# Fitting a nanobody to a DUF5640 protein

A tyrosine on a β-strand marks this site on a DUF5640 domain-containing protein from Flavobacteriales. Nearby lie a helix bearing acidic and hydrophobic side chains and a stretch of accessible backbone.

Target sequence: MKKRLFYGIFLLMSLFSCERIIDNYWKEQERKNYTSPYMGTWTGTYTGDERGTFTLEVGKSGYIKRVTRTSGTFYEEQSMGCVMHDGTLQQVYSGDSKFMIQGSLRFGKGEWKKEGQRGTWVATRR

Starting nanobody: DVQLVESGGGLVQPGGSLRLSCAASESTFSNFAMAWYRQGPGEQRELVAVIFFTGRALYADSVKGRFTISRDNAKNMVYLLMSNLRPEDTAVYYCNRLESEPWGQGTQVTVSS

Predicted complex (target, then binder):
């Protein structure tokens, strides 16, 4: 029973996109003044096949309004991705560099991937 | 220093149309989600539409089907095409990166017979 409930909850969460999070924010803002538990600026480092630093600026909705990444002289920034209520990162992906991070801000860690390269990251909120 | 200049507002009759424009000076504009907000008399500023850097868009229920947000990344422009306008659409309209500050001057839209 718990296993089936867990799969059901996981499947429902995996069907939601960052667009759904923004839509829900509009409804909650009008009625309940929702604020994401992960709102704020997160600073992290990543290592493995490559190393560097990154930041995530998480808004009230859980939308990540700015992602920065630095590796040597390389720099990129964008606004894409979101943080689910449970801390899970969704859609944090650069189409240009193919850099993607997955994991949890609840635990402040996870994995990254970029065209066959991979590694881990850690982050803390300022 | 990011500057946002809204334009295209004016006086229009109910049922009419307007196209708002937003010019941004930031060279990394294409990598950010952009949004239109509005603030009516005595009201708080509310989110109206969002366009992600991928071109996908979201709308407030009150304007869905009537308003269209679009972007031209080569020109650092965002547009809001408003059709079938209603008196309750009367507001100052603002453009910005989603959930960001500061705000520009905005552009006034007045829907009145």
């Amino acid at each position: 029973m718990k296993k089936r409930l867990f799969y059901g909850i996981f499947l429902l969460m995996s069907l939601f996109s960052c667009e759904r999070i923004i839509d829900n924010y509009w409804k909650e803002q009008e009625r309940k003044n929702y604020t994401s538990p992960y709102m704020g600026t997160w600073t992290g480092t990543y290592t493995g096949d490559e190393r560097g630093t990154f930041t995530l600026e998480v808004g009230k909705s859980g939308y990540i309004k700015r992602v920065t990444r630095t590796s040597g002289t390389f720099y990129e920034e964008q606004s894409m991705g979101c943080v689910m209520h449970d801390g899970t990162l969704q859609q944090v992906y650069s189409g240009d560099s193919k850099f993607m991070i997955q994991g949890s801000l609840r635990f402040g860690k996870g994995e990254w991937k970029k065209e066959g390269q991979r590694g881990t990251w850690v982050a803390t909120r300022r | 220093d990011v500057q946002l200049v809204e334009s295209g507002g004016g006086l229009v009759q109910p049922g009419g149309s307007l196209r708002l424009s937003c010019a941004a000076s930031e060279s990394t504009f294409s990598n950010f989600a952009m949004a239109w907000y509005r603030q009516g008399p005595g009201e708080q500023r509310e989110l109206v539409a969002v366009i992600f850097f991928t071109g996908r868009a979201l709308y407030a229920d009150s304007v869905k089907g009537r308003f269209t947000i679009s972007r031209d990344n080569a020109k650092n422009m965002v547009y809001l095409l408003m059709s079938n306008l209603r008196p309750e659409d009367t507001a100052v309209y603002y453009c910005n990166r989603l959930e960001s500050e500061p705000w520009g001057q905005g552009t006034q839209v007045t829907v009145s017979s």

The complexes are modeled, and every outcome is a prediction drawn from them rather than a measurement. Numbering is sequential along each chain, with no antibody scheme.

The tyrosine, target Y63, initially meets binder A33, F52 and L98, from CDR1, CDR2 and CDR3 respectively. Each mutant is built on and compared with the incumbent, the best design so far.

## The helix and the CDR1 contact patch

L58F, in CDR2, ranks worse than the starting design. The leucine rests against target E19 and I22, whereas the mutant cannot be placed reliably. A rigid ring may fit this helix surface poorly.

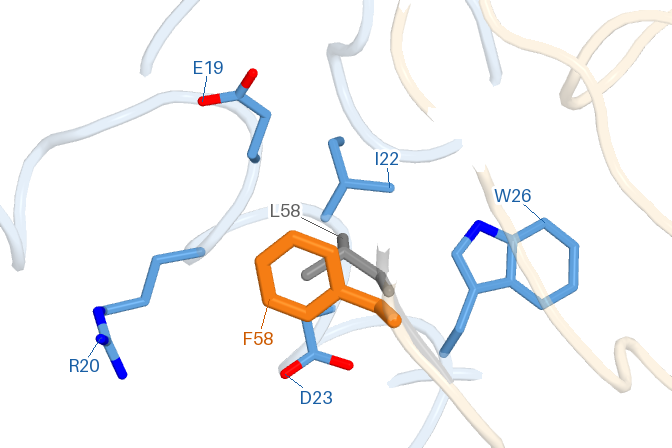
L58F beside target E19, I22 and W26, with the old side chain gray, the new one orange and target residues blue. These views use one predicted model apiece and draw its polar contacts as dashes; the discussion ignores those that don't recur across predictions.

F32E/A33Y/Y59L gives a large predicted loss. Binder F32 lies against target R66 and E77 through S79, A33 meets target Y63, and Y59 only grazes target W26. The mutant has no dependable pose. Charge repulsion at position 32 and crowding at 33 are both plausible.

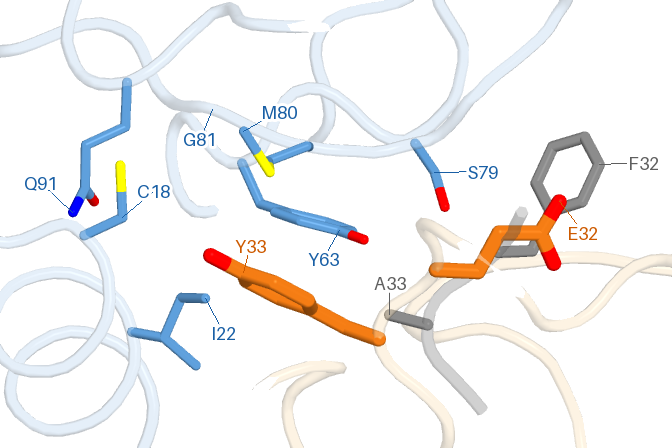
A33Y and F32E near target I22, Y63 and S79.

F32Y/R56K/Y59K is predicted to weaken binding. It adds a hydroxyl to the CDR1 ring and replaces the arginine that forms a salt bridge with target E19. With its placement uncertain, contacts cannot explain the loss.

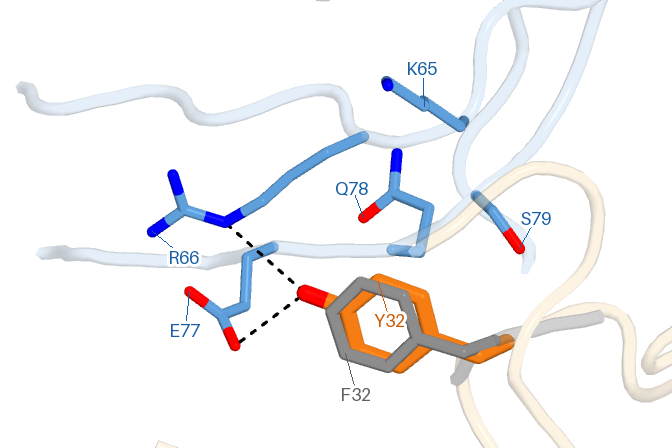
F32Y among target R66, E77, Q78 and S79.

## The target backbone and neighboring strands

F53Q, in CDR2, ranks better and becomes the incumbent. The phenylalanine leans on target M80, while glutamine instead hydrogen-bonds to the backbone of target S79. Binder E99 also gains a hydrogen bond to the backbone of target S61. An amide probably suits position 53 because it can satisfy a polar backbone group.

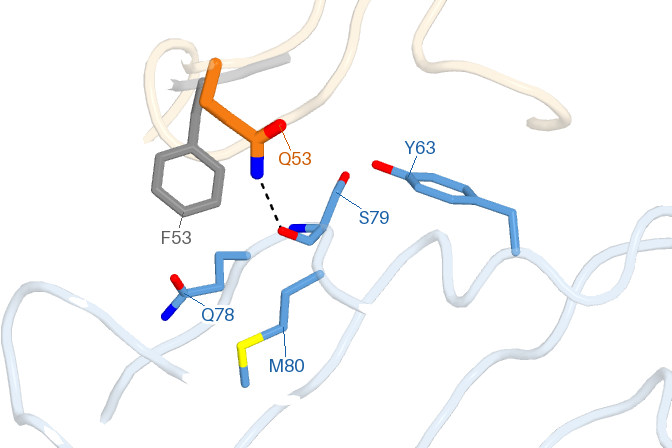
F53Q beside target S79 and M80.

R97T, in CDR3, brings a predicted loss. The arginine sits near target R66, an apparent repulsion, and threonine makes no lasting target contact. The contacts do not explain the result, which shows that removing a like-charge pair need not help.

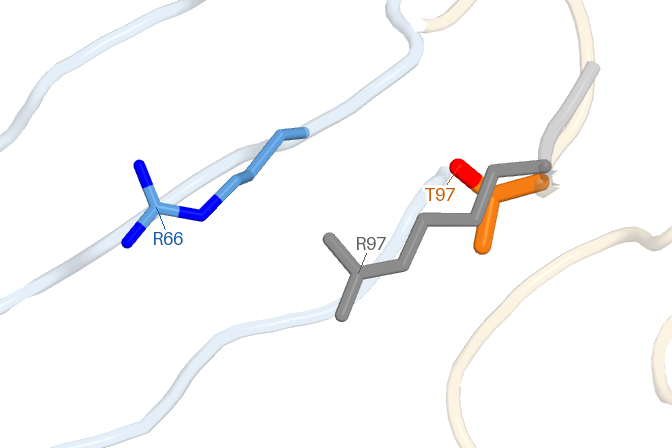
R97T near target R66.

A33T/Q53N is predicted to strengthen binding, and both substitutions are carried forward. T33 keeps alanine's contact with target Y63 and its backbone hydrogen bond to target S79, while adding a hydrogen bond to that tyrosine. N53 still reaches the S79 backbone, and binder E99 now rests against target K60. Threonine's compact hydroxyl-bearing side chain may help, but neither substitution is tested alone.

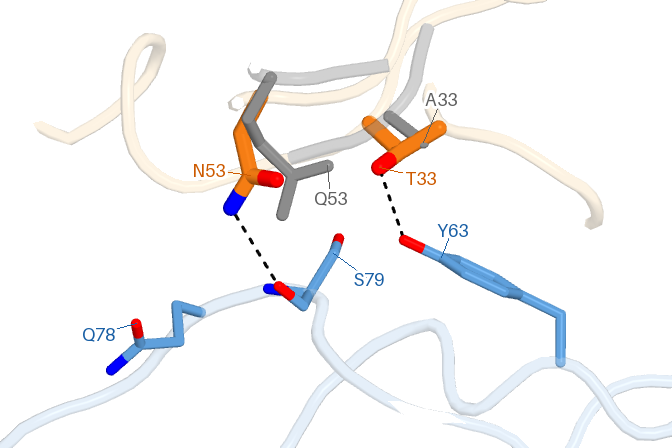
A33T and Q53N beside target Y63, Q78 and S79.

T33Q/Y59V/L98I ranks far worse. Q33 retains threonine's hydrogen bonds, V59 remains peripheral, and I98 meets target I22 and Y63 just as leucine does. Such similar contacts leave the large loss unexplained.

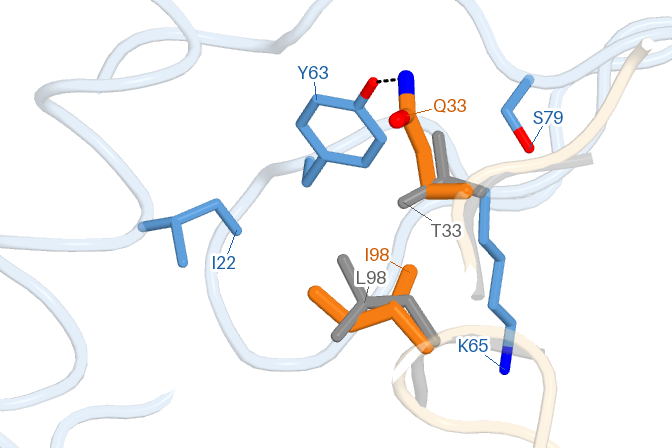
T33Q and L98I near target I22, Y63 and S79.

## Across the site, from helix to loops

With L58E, binding is predicted to weaken. The incumbent's leucine touches target E19, I22 and W26. Glutamate keeps only the tryptophan contact and approaches target D23, so lost hydrophobic contact and charge repulsion probably both contribute.

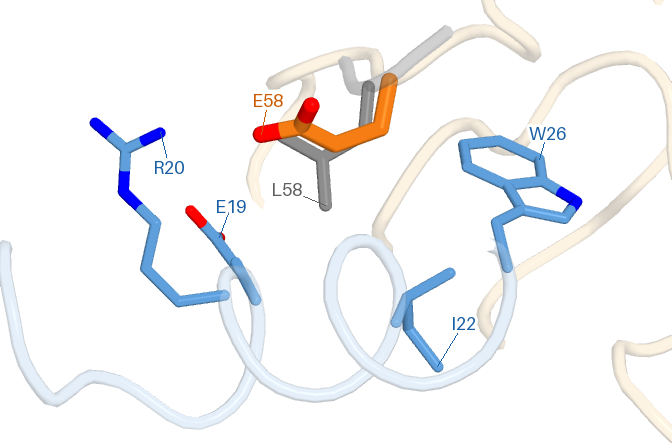
L58E against target E19, I22 and W26.

N31H/L98Y ranks about the same, and the incumbent stays. Like asparagine, H31 hydrogen-bonds to the backbone of target E77, lies against Q78 and pairs backbone to backbone with S79. Y98 preserves contact with target I22 and Y63. The pair appears tolerated, although binder V50 and E99 lose some packing.

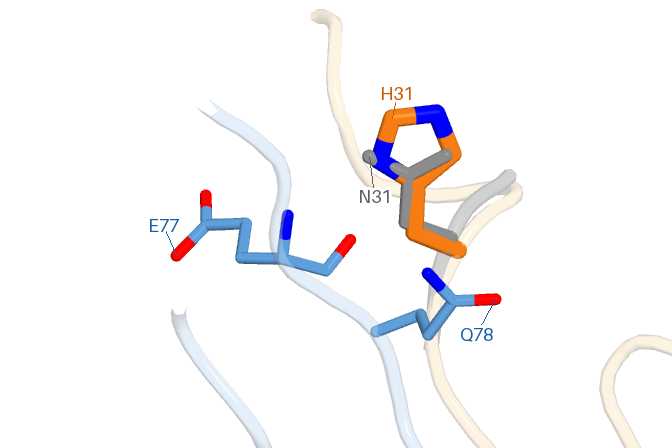
N31H beside target E77 and Q78.

A large predicted loss follows F32L/Y59F. Where binder F32 covers target R66, E77 and Q78, leucine merely brushes Q78 and S79. Binder F52 also loses target Y63, and N53 loses its hydrogen bond. Position 59 stays marginal, so the missing ring at 32 is the likelier cause.

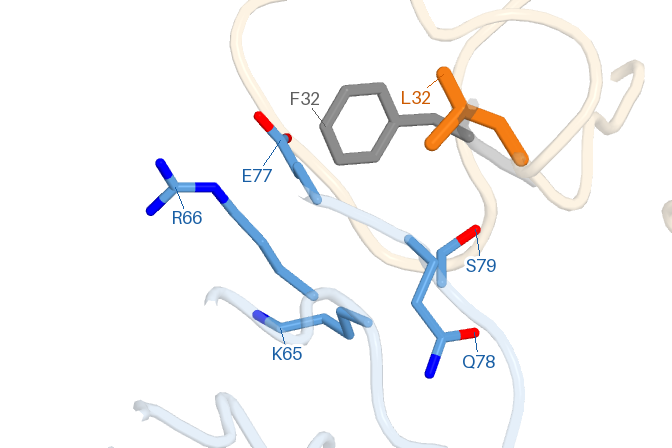
F32L among target R66, E77, Q78 and S79.

T33W/E99Y ranks far worse. Binder E99 normally hydrogen-bonds to the target loop at K60 and S61, and through its own backbone to target K65. No reliable pose emerges for the mutant. Losing the carboxylate, crowding target Y63 with tryptophan, or both could be responsible.

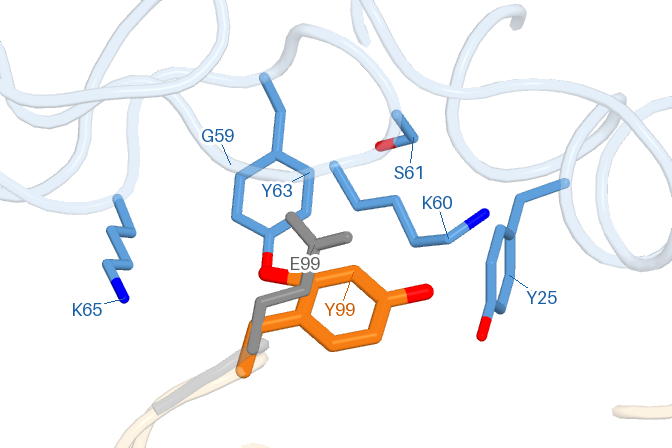
E99Y beside target G59, K60, S61 and K65.

F32S/F52V/L98Y is predicted to weaken binding greatly. S32 finds the backbone of target S79 but gives up the ring's broad contact, and V52 no longer reaches target I22 or Y63. Binder N31 and N53 lose their hydrogen bonds, although R97 gains a salt bridge with target E77. Since L98Y is tolerated alongside N31H, suspicion falls on the removed phenylalanines.

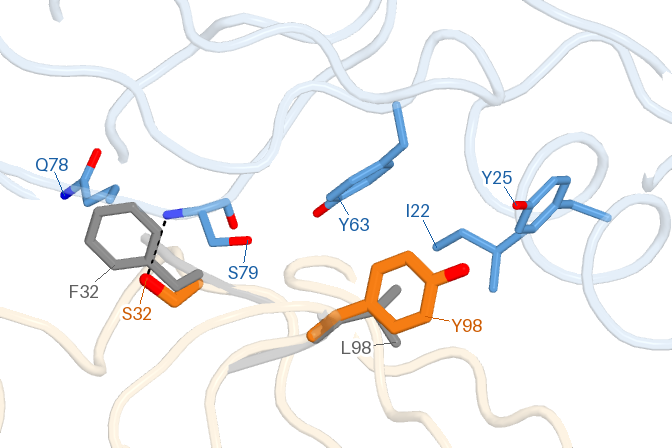
F32S and L98Y near target I22, Y63 and S79, with the old binder superimposed on the new pose.

N31R/T33N/R56S produces a large predicted loss. R31 trades the hydrogen bond to target E77 for a salt bridge with target D96, and N33 keeps threonine's hydrogen bonds. S56 replaces the salt bridge to target E19 with a hydrogen bond. Binder F52 and A60 lose target Y63 and W26 respectively, suggesting a wider disturbance that cannot be assigned to one substitution.

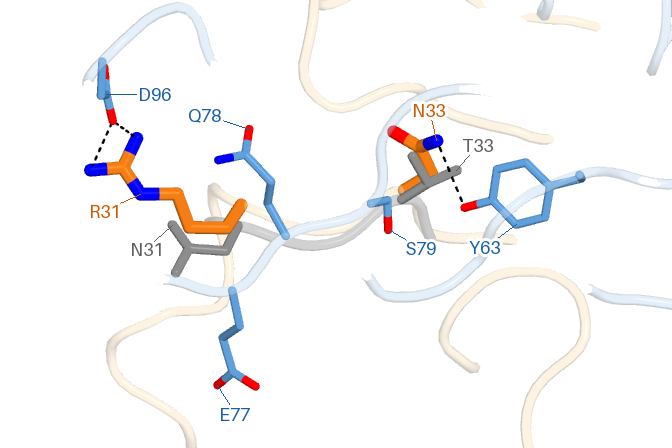
N31R and T33N near target Y63, E77, S79 and D96.

## CDR2 and the aromatic contacts

R56G/L58R/Y59F yields a predicted gain and becomes the incumbent. G56 surrenders the salt bridge to target E19, but R58 pairs with both E19 and D23 while lying against W26 on the same helix. F59 only skims that tryptophan. Position 58 seems the better place for a positive charge, consistent with the loss for L58E, though arginine's contribution is not isolated.

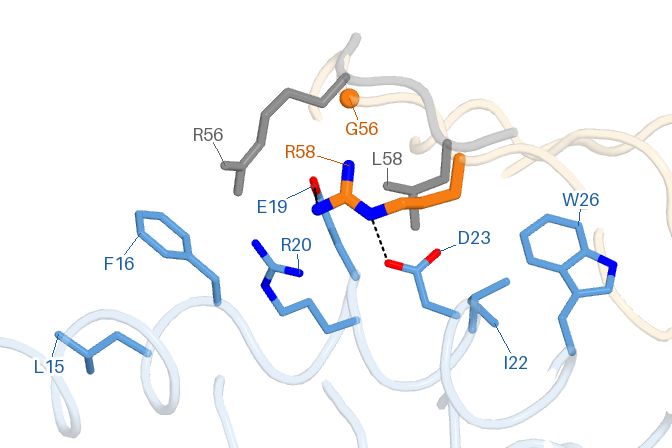
L58R and R56G beside target E19, D23 and W26.

F52L/R58K ranks far worse. Lysine preserves the salt bridges to target E19 and D23, whereas L52 scarcely reaches target I22 and Y63. As in the mutant containing F52V, a smaller side chain probably fails to span helix and strand, though lysine may share the cost.

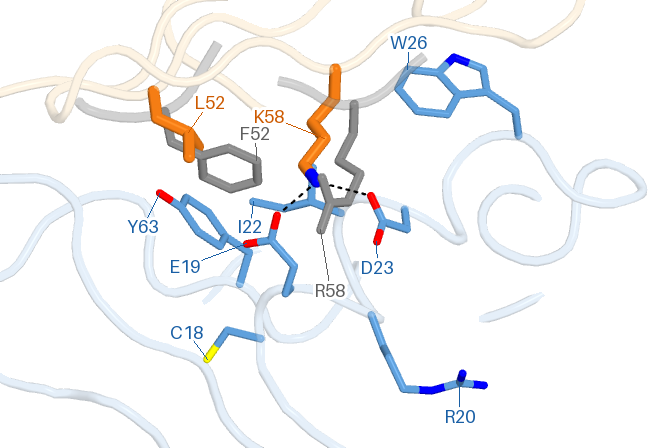
R58K and F52L among target E19, I22, D23 and Y63.

For F32Y/N53G/G56L, the predicted loss is large. Y32 adds hydrogen bonds to target R66 and E77, but G53 loses the bond to target S79. L56 hardly engages target E19, and binder R58 loses its salt bridge there. The new hydrogen bonds apparently fail to offset these losses.

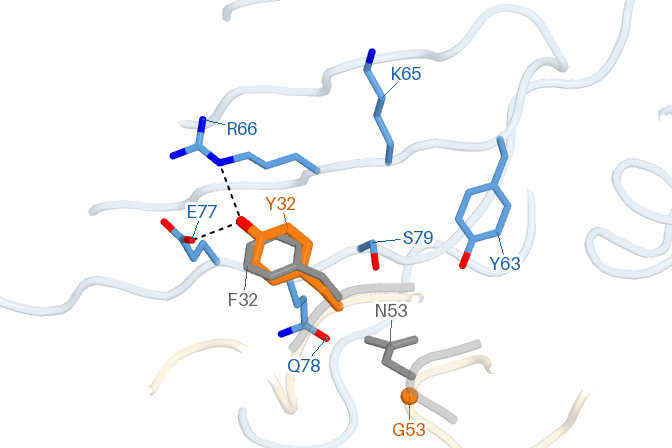
F32Y and N53G near target R66, E77 and S79.

## The whole interface

The best design carries A33T/F53N/R56G/L58R/Y59F. It ranks far better than the start, and its interface is modeled with confidence.

Final sequence: DVQLVESGGGLVQPGGSLRLSCAASESTFSNFTMAWYRQGPGEQRELVAVIFNTGGARFADSVKGRFTISRDNAKNMVYLLMSNLRPEDTAVYYCNRLESEPWGQGTQVTVSS

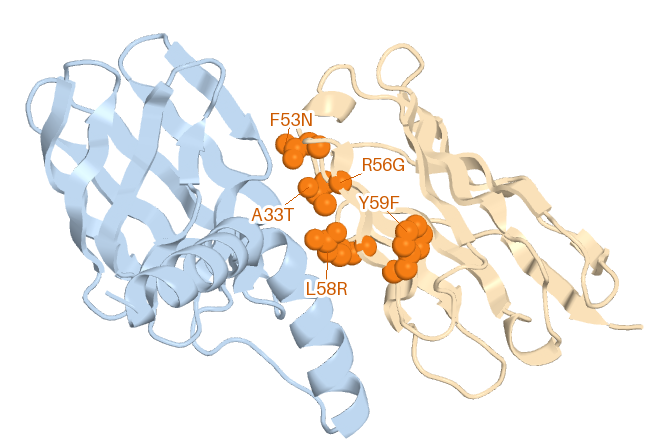
The final complex, with the target pale blue, the binder pale orange and side chains that differ from the start as orange spheres.

The predictions favor phenylalanine at binder positions 32 and 52, the first over target R66, E77 and Q78, the second between target I22 and Y63. Every mutant replacing either ranks worse, though each carries other substitutions too.

Around these rings, they favor threonine at 33 for target Y63, an amide at 53 for the backbone of target S79, and arginine at 58 for target E19 and D23. Binder E99 holds the target loop at K60 and S61, while framework L47 and A60 meet target W26. Binder N31 and L98 also contribute contacts, but together accept histidine and tyrosine.

The predictions argue against glutamate or phenylalanine at 58, threonine at 97 and, less certainly, side chains larger than threonine at 33. They also discourage gaining a hydrogen bond or salt bridge at the expense of the aromatic packing or the existing bonds to the target backbone.